Stepwise edits to a minibinder against a bacterial FMN-binding domain-containing protein

Target, an FMN-binding domain-containing protein: MAAAATVLFAVADTCTAQVKMTKEEALETYFPAAQIERATAFLTDDQVHEIQQRSRSRVESHVLTYYMARKDGRFVGTAFFETQTVRTMPATYMVIVDPDTTIRAVEVMAFFEPEDYLPQSKWLGQFAAKGPADDLWLKRGIQNISGASLTAQALTEGVRRLLASYQIVVAPKVRS

Starting minibinder: MYSREEIEAFAEIYRRIRPRLSPEEQKKFVRVIGFMEFADPDEDGEEERRLYREFVARYGGQP

Structure prediction before any mutation:
């Protein structure tokens, strides 16, 4: 039954790039030969409050899933994956945080808006080596994307929120 | 767990009907899309799978 409807919309105005990279591909790229452990945190109201205060971004879920990477028993980083509306349709992005609470990389994993709104690697590269003391605000510490400001805003907010989530939830676990 | 084709088809349903959905329903669709894309094989996802079936049944044949 779905074949007719699917065929019609596969020929639409622009074939949007939908899934760009799998989680497995991304984790292997950034943590080659590492042991990956999925963790789930059930956020308390106090944790949600603190994440929102630090990031100035709304936390929509009390469940935080993240991936800890270890190589030869040494913690080498954390990966977060998040799906959010960026303009009208969702995008899924990954944020890698180094043990020292700095951003290693931001990648777009899936993008359901037209490709014209897709942030380029140069723009995503602005987050690298930044941490909580840096200015992670659009049109201040992070340059805007002309013609795609809603996408840039959504990603920049998500990065701030996930960095705060790292500080509140993950950093205490790896320092102990 | 879900093929790229299945994920793209579900996202296309959402793109088509999104203007007719409440904000709460829009969030549920986005939650399901995220689950379809990135849930590990061993994740249960009982609610996300239920929502997927419900949304396909309700909206899958609509223009």
């Amino acid at each position: 039954m779905a074949a007719a409807a699917t065929v019609l919309f596969a020929v639409a105005d622009t074939c949007t790039a939908q899934v760009k990279m799998t989680k497995e591909e991304a984790l292997e790229t950034y943590f080659p030969a590492a042991q990956i452990e999925r963790a789930t945190a059930f956020l308390t109201d106090d944790q949600v409050h603190e994440i929102q205060q630090r990031s100035r971004s709304r936390v929509e879920s009390h469940v935080l899933t993240y991936y800890m990477a270890r190589k030869d028993g040494r913690f080498v980083g954390t990966a977060f994956f998040e799906t959010q509306t960026v303009r009208t349709m969702p995008a899924t992005y990954m944020v890698i945080v180094d043990p020292d609470t700095t951003i290693r990389a931001v990648e777009v994993m899936a993008f359901f808006e037209p490709e014209d709104y897709l942030p380029q690697s140069k723009w995503l590269g602005q987050f690298a080596a930044k941490g909580p003391a840096d200015d992670l605000w659009l049109k201040r510490g992070i340059q805007n994307i002309s013609g795609a400001s809603l996408t840039a805003q959504a990603l920049t907010e998500g990065v701030r929120r996930l960095l705060a989530s790292y500080q509140i939830v993950v950093a205490p676990k790896v320092r102990s | 767990m879900y093929s790229r084709e299945e994920i793209e088809a579900f996202a296309e349903i959402y793109r088509r009907i999104r203007p007719r959905l409440s904000p709460e329903e829009q969030k549920k669709f986005v939650r399901v899309i995220g689950f379809m894309e990135f849930a590990d094989p061993d994740e249960d996802g009982e609610e996300e799978r239920r929502l997927y079936r419900e949304f396909v049944a309700r909206y899958g044949g609509q223009p």

All structures and binding outcomes described here were predicted by computation, and none was measured in an assay.

Step 1. Binder Gly61 and Pro63 were both changed to Ser. According to the prediction, the variant bound about as well as its parent, the starting design. Neither loop position held a steady target contact before or after, which probably explains the indifference. The parent was kept.

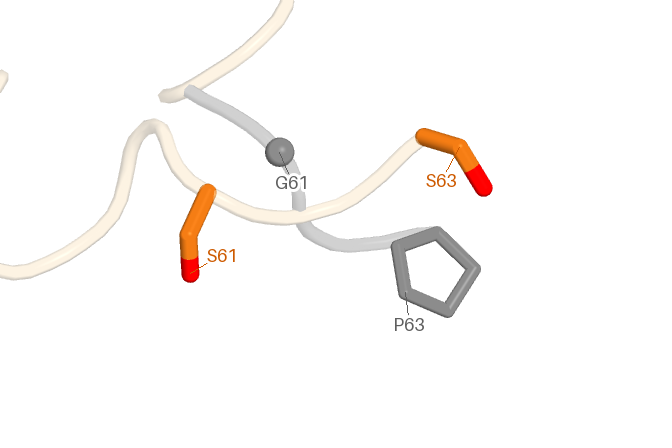
Gly61 to Ser and Pro63 to Ser, with old side chains gray, new ones orange and no target residue (otherwise blue) near enough to draw. Here and below, any dashes link polar atoms that lie close in one sampled model; the text follows the consensus of the predictions, so the two can differ.

Step 2. Ala9 to Gln and Tyr14 to Phe on the binder left predicted binding essentially flat. In helix 1, position 9 stayed free of the target, while Phe14 lay against target Met89 and Pro90 as Tyr had, suggesting that the hydroxyl was dispensable on this nonpolar patch. Neither edit was retained.

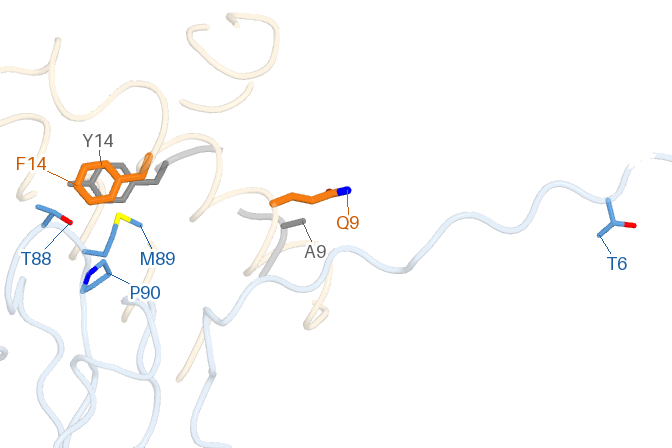
Tyr14 to Phe and Ala9 to Gln, with target Thr6, Thr88, Met89 and Pro90.

Step 3. The computed consequence of binder Tyr14 to Trp with Gly34 to Asp was greatly weakened binding. The variant could not be placed reliably on the target and was discarded. Trp may have been too bulky beside target Met89 and Pro90, or Asp may have intruded where Gly34, in helix 2, had only grazed target Thr83.

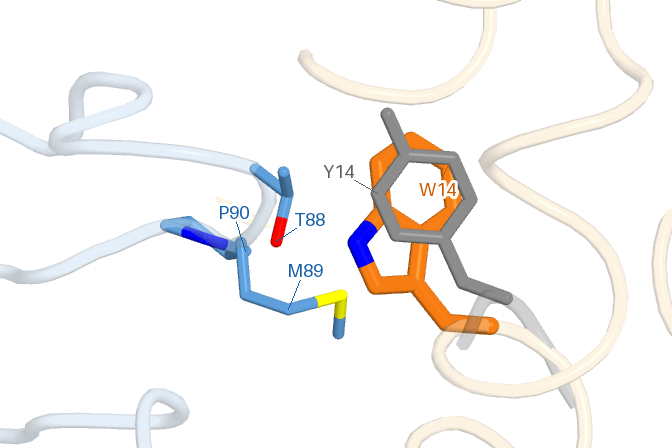
Tyr14 to Trp, laid onto the parent's pose, with target Thr88, Met89 and Pro90.

Step 4. Ile7 to Val with Tyr14 to Val was predicted to make a far looser binder. No dependable complex emerged, and the parent stood. Ile7 had rested on target Phe112, and Tyr14 on target Met89 and Pro90, so the shorter valines may have fallen short of these hydrophobic partners.

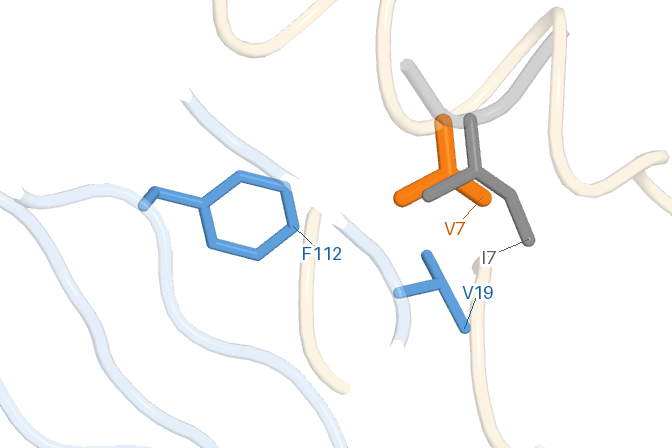
Ile7 to Val, with target Val19 and Phe112.

Step 5. Binder Glu8 to His, Glu12 to Trp and Phe38 to Asp gave a variant predicted to bind far worse than the parent. Its placement was uncertain, and it was dropped. Glu8 and Glu12 had made little or no contact, whereas Phe38 had nestled among target Thr22, Lys23, Thr92, Met109 and Ala110. Burying a carboxylate there was a plausible cost.

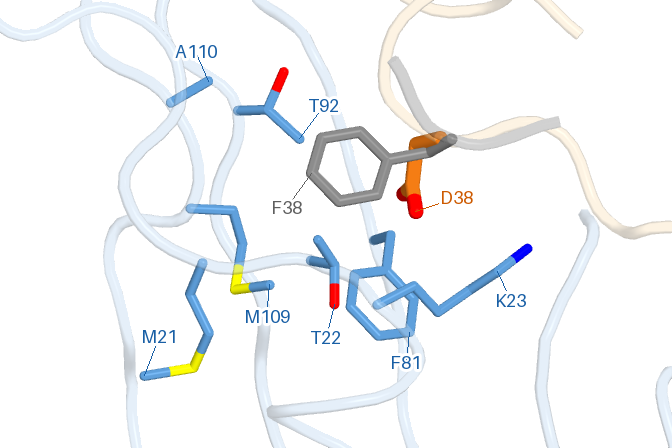
Phe38 to Asp, laid onto the parent's pose, with target residues including Lys23, Phe81, Thr92 and Met109.

Step 6. Phe38 to Ser and Asp42 to Tyr on the binder sent predicted binding sharply down. No credible bound arrangement was found, and the parent was kept. Small, polar Ser probably could not replace the ring's packing, and Tyr removed the charge that had paired loop residue Asp42 with target Arg38. Either loss could have been responsible.

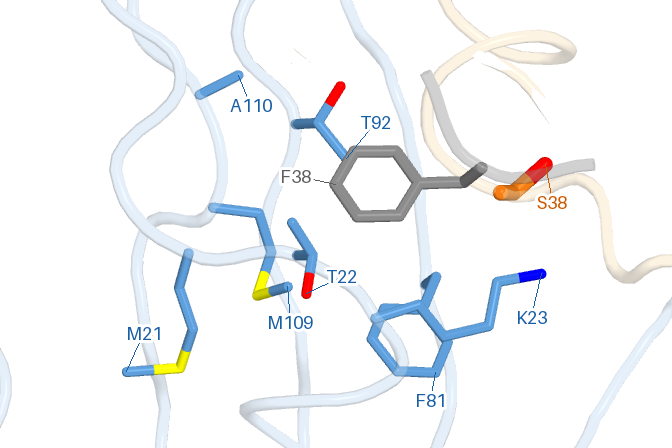
Phe38 to Ser, with target residues including Lys23, Phe81, Thr92 and Met109.

Step 7. The modelled consequence of binder Phe10 to Leu, Tyr14 to Leu and Glu25 to Ile was strengthened binding. Leu14 touched target Met89 but no longer Pro90, and positions 10 and 25 had no steady target contact in either design. The contacts did not explain the gain, although position 14 evidently needed no aromatic ring. This variant became the parent.

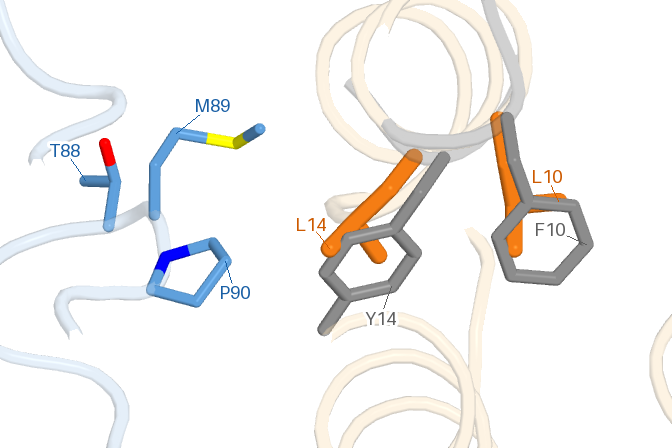
Tyr14 to Leu and Phe10 to Leu, with target Thr88, Met89 and Pro90.

Step 8. Leu14 to Arg with Glu43 to Phe made the binder far looser in the prediction. The variant had no reliable placement and was set aside. Arg brought a charge to the position facing nonpolar target Met89, and Phe removed an acidic side chain that had lain against target Arg38; both were plausible liabilities.

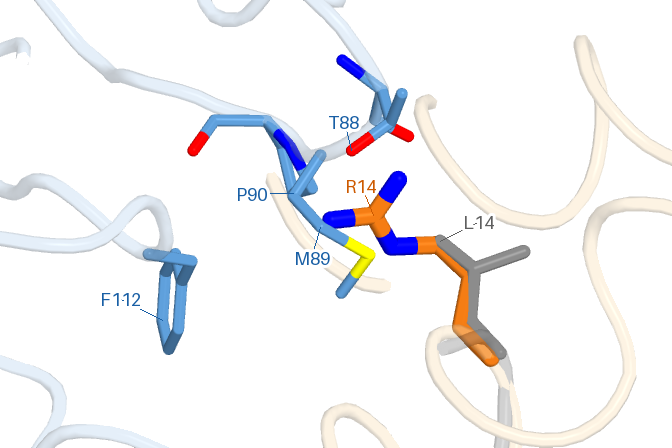
Leu14 to Arg, laid onto the parent's pose, with target Thr88, Met89, Pro90 and Phe112.

Step 9. With Glu12 to Lys, Leu14 to Val and Val30 to Ala, the binder was predicted to bind far worse than the parent, which was retained. The bound structure was uncertain. Glu12 had lacked a steady partner, but Leu14 had met target Met89, and Val30 target Thr83, Gln84 and Pro90. Shortening both probably loosened the packing of the two helices against the target.

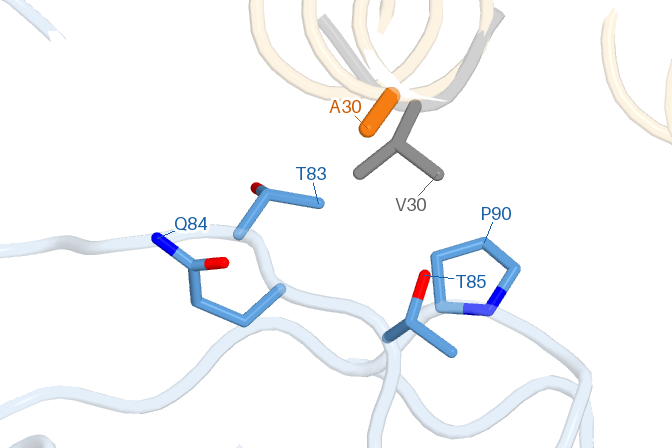
Val30 to Ala, laid onto the parent's pose, with target Thr83, Gln84, Thr85 and Pro90.

Step 10. Lys28 to Glu and Glu37 to Met on the binder sent predicted binding sharply up. In helix 2, position 28 remained off the interface, while position 37 exchanged its contact with target Phe112 for Val19, Met109 and Ala110. Flexible, nonpolar Met probably suited that hydrophobic surface better than a carboxylate, though the edit was not tested alone. Binder Arg4 gained a salt bridge to target Glu25, Ile7 reached target Val19, and Glu8 hydrogen-bonded to the backbone of target Gln18. Binder Lys27 lost its salt bridge to target Glu60, and Val30 left target Thr83 and Gln84. Both edits were carried forward.

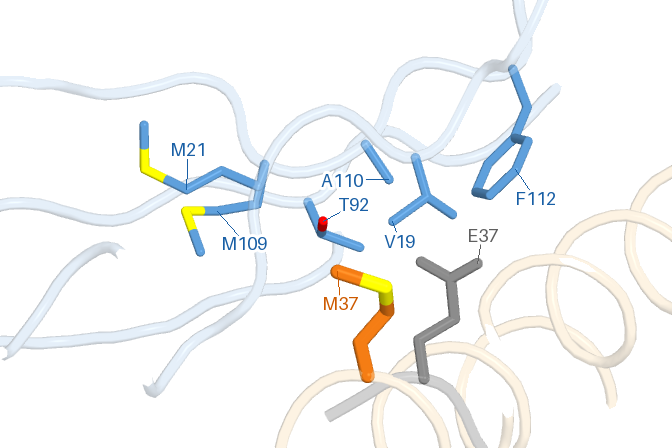
Glu37 to Met, with target Val19, Met21, Thr92, Met109, Ala110 and Phe112.

Step 11. The predicted consequence of binder Glu8 to Trp, Met37 to Val and Ala39 to Trp was much weaker binding. Trp8 lay against target Cys15 and Gln18 but lacked the hydrogen bonds Glu8 had made to the target backbone at Gln18 and Val19. Val37 touched target Thr92 and Ala110 without reaching Val19 or Met109, and Trp39 merely brushed target Lys23 and Glu24. Reduced contact around target Val19 may have outweighed gains elsewhere. The parent stood.

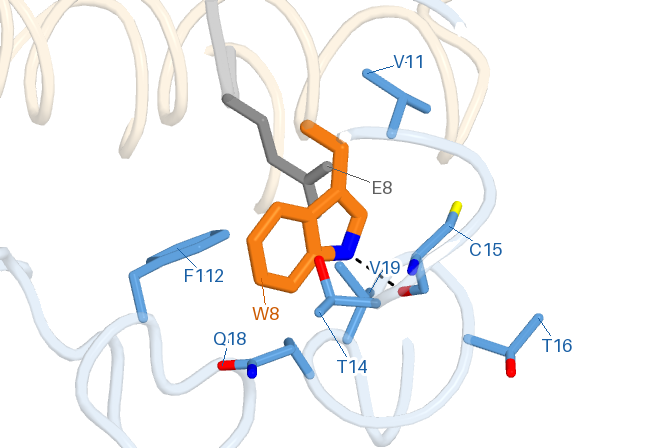
Glu8 to Trp, with target residues including Cys15, Gln18, Val19 and Phe112.

Step 12. Glu8 to Leu with Phe38 to Val was predicted to make a tighter binder. Leu8 gave up the hydrogen bonds to the target backbone and settled against target Gln18, Val19 and Phe112. Val38 kept its backbone hydrogen bond to target Lys23 and its contact with Phe81, but lost Glu82, Thr92 and Met109. Binder Val30 regained target Thr83 and Gln84, so the smaller residue at 38 may have let helix 2 seat better. This variant became the parent.

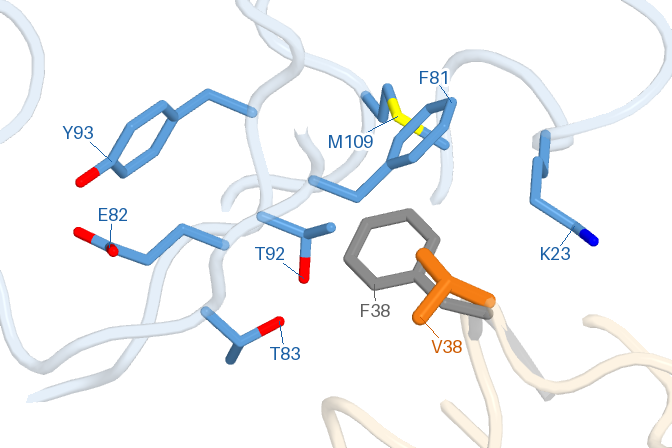
Phe38 to Val, with target residues including Lys23, Phe81, Glu82, Thr92 and Met109.

Step 13. Binder Arg18 to Gln with Val38 to Phe gave a variant computed to bind far worse than the parent. Binder Gln18 hydrogen-bonded to the backbone of target Thr88, against which Arg had packed. Phe38 recovered its former contacts, while binder Val30 lost target Gln84. The result fitted a preference for Val at 38, but losing Arg18 could equally have caused it. Neither edit was kept.

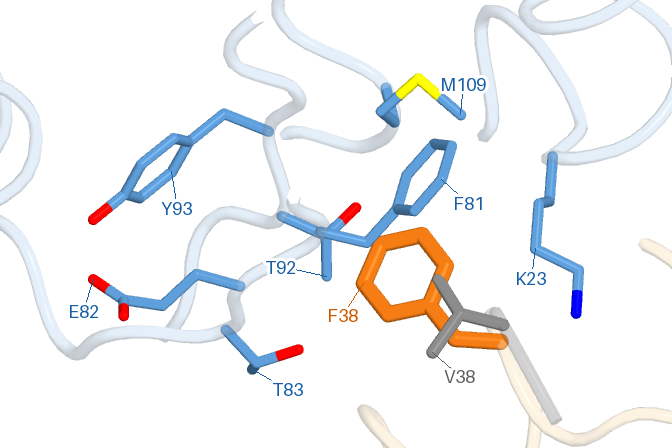
Val38 to Phe, with target residues including Lys23, Phe81, Glu82, Thr92 and Met109.

Step 14. Ile7 to Trp and Glu43 to Asn on the binder brought predicted binding far down. No trustworthy complex was obtained, and the parent remained. Trp may have crowded target Phe112, where Ile had fitted, while Asn removed a negative charge beside target Arg38.

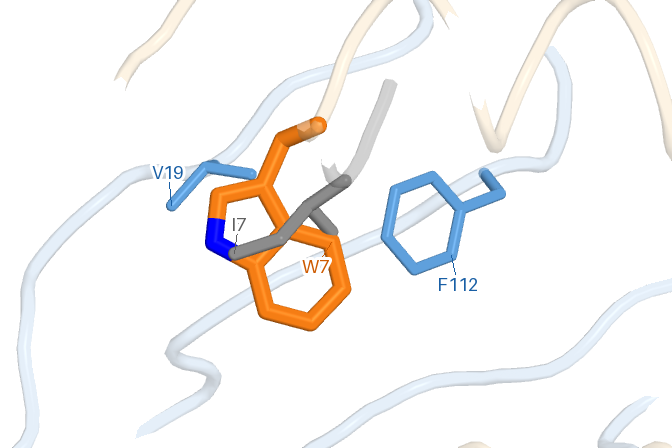
Ile7 to Trp, laid onto the parent's pose, with target Val19 and Phe112.

Step 15. The expected consequence of binder Ala11 to Ile, Arg15 to Ile and Asp42 to Ser was greatly weakened binding. The variant could not be positioned with confidence and was dropped. Ile11 may have been too large against target Phe112, Ile15 may have missed target Met89, which Arg had reached, and Ser42 could not keep the salt bridge to target Arg38.

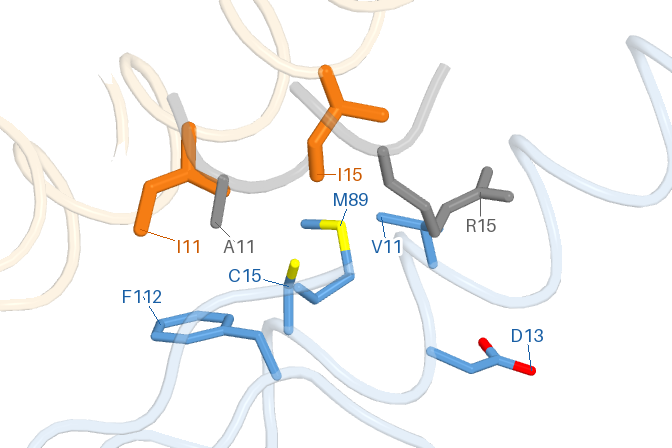
Arg15 to Ile and Ala11 to Ile, with target residues including Met89 and Phe112.

Step 16. Ala11 to Met, Leu14 to Ala and Asp42 to Phe were predicted to make a far looser binder. Its placement was unreliable, and the parent was kept. Possible causes were crowding of target Phe112 by Met11, lost packing on target Met89 and Pro90 with Ala14, and removal of the salt bridge to target Arg38.

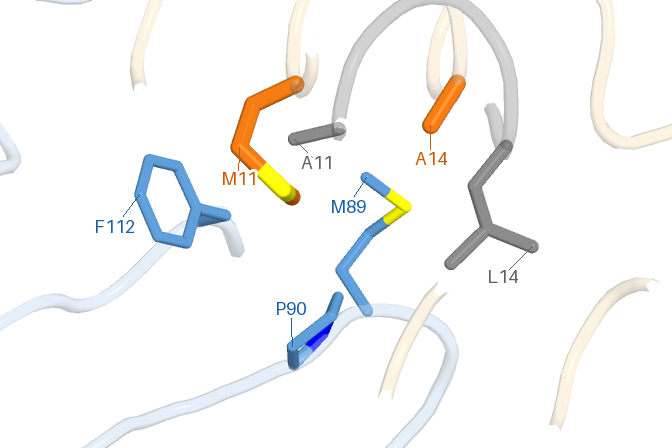
Ala11 to Met and Leu14 to Ala, with target Met89, Pro90 and Phe112.

The best design came from step 12 and carried Glu8 to Leu, Phe10 to Leu, Tyr14 to Leu, Glu25 to Ile, Lys28 to Glu, Glu37 to Met and Phe38 to Val. Its interface was modelled with confidence, and it was predicted to bind far better than the starting design.

Final sequence: MYSREEILALAEILRRIRPRLSPEIQKEFVRVIGFMMVADPDEDGEEERRLYREFVARYGGQP

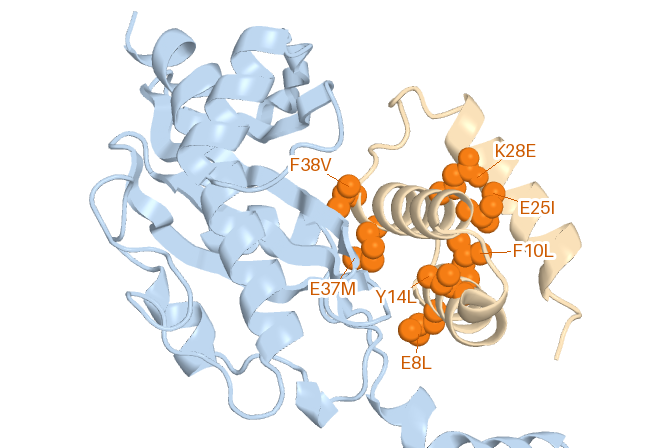
The final complex, with the target pale blue, the binder pale orange and side chains differing from the start as orange spheres.

Because edits always came in groups, preferences at single positions remained inferences. On binder helix 1, the predictions favored Ile7, Leu8 and a small Ala11 around target Phe112, with Arg15 and Arg18 along target Met89 and Thr88. Binder position 14, facing target Met89 and Pro90, accepted Leu, Phe or Tyr. On helix 2, they favored Val30 against target Thr83, Gln84 and Pro90, the unvaried Ile33 against target Phe112, a long nonpolar Met37 reaching target Val19, Met109 and Ala110, and a hydrophobic residue at 38, possibly better compact, beside target Phe81. The acidic binder loop of Asp40, Asp42 and Glu43 complemented target Lys23 and Arg38. The predictions disfavored variants with added bulk at binder positions 7 or 11, with Ala, Val, Arg or Trp at 14, with shorter side chains at 30 or 37, with polar residues at 38, or without the negative charge at 42 or 43.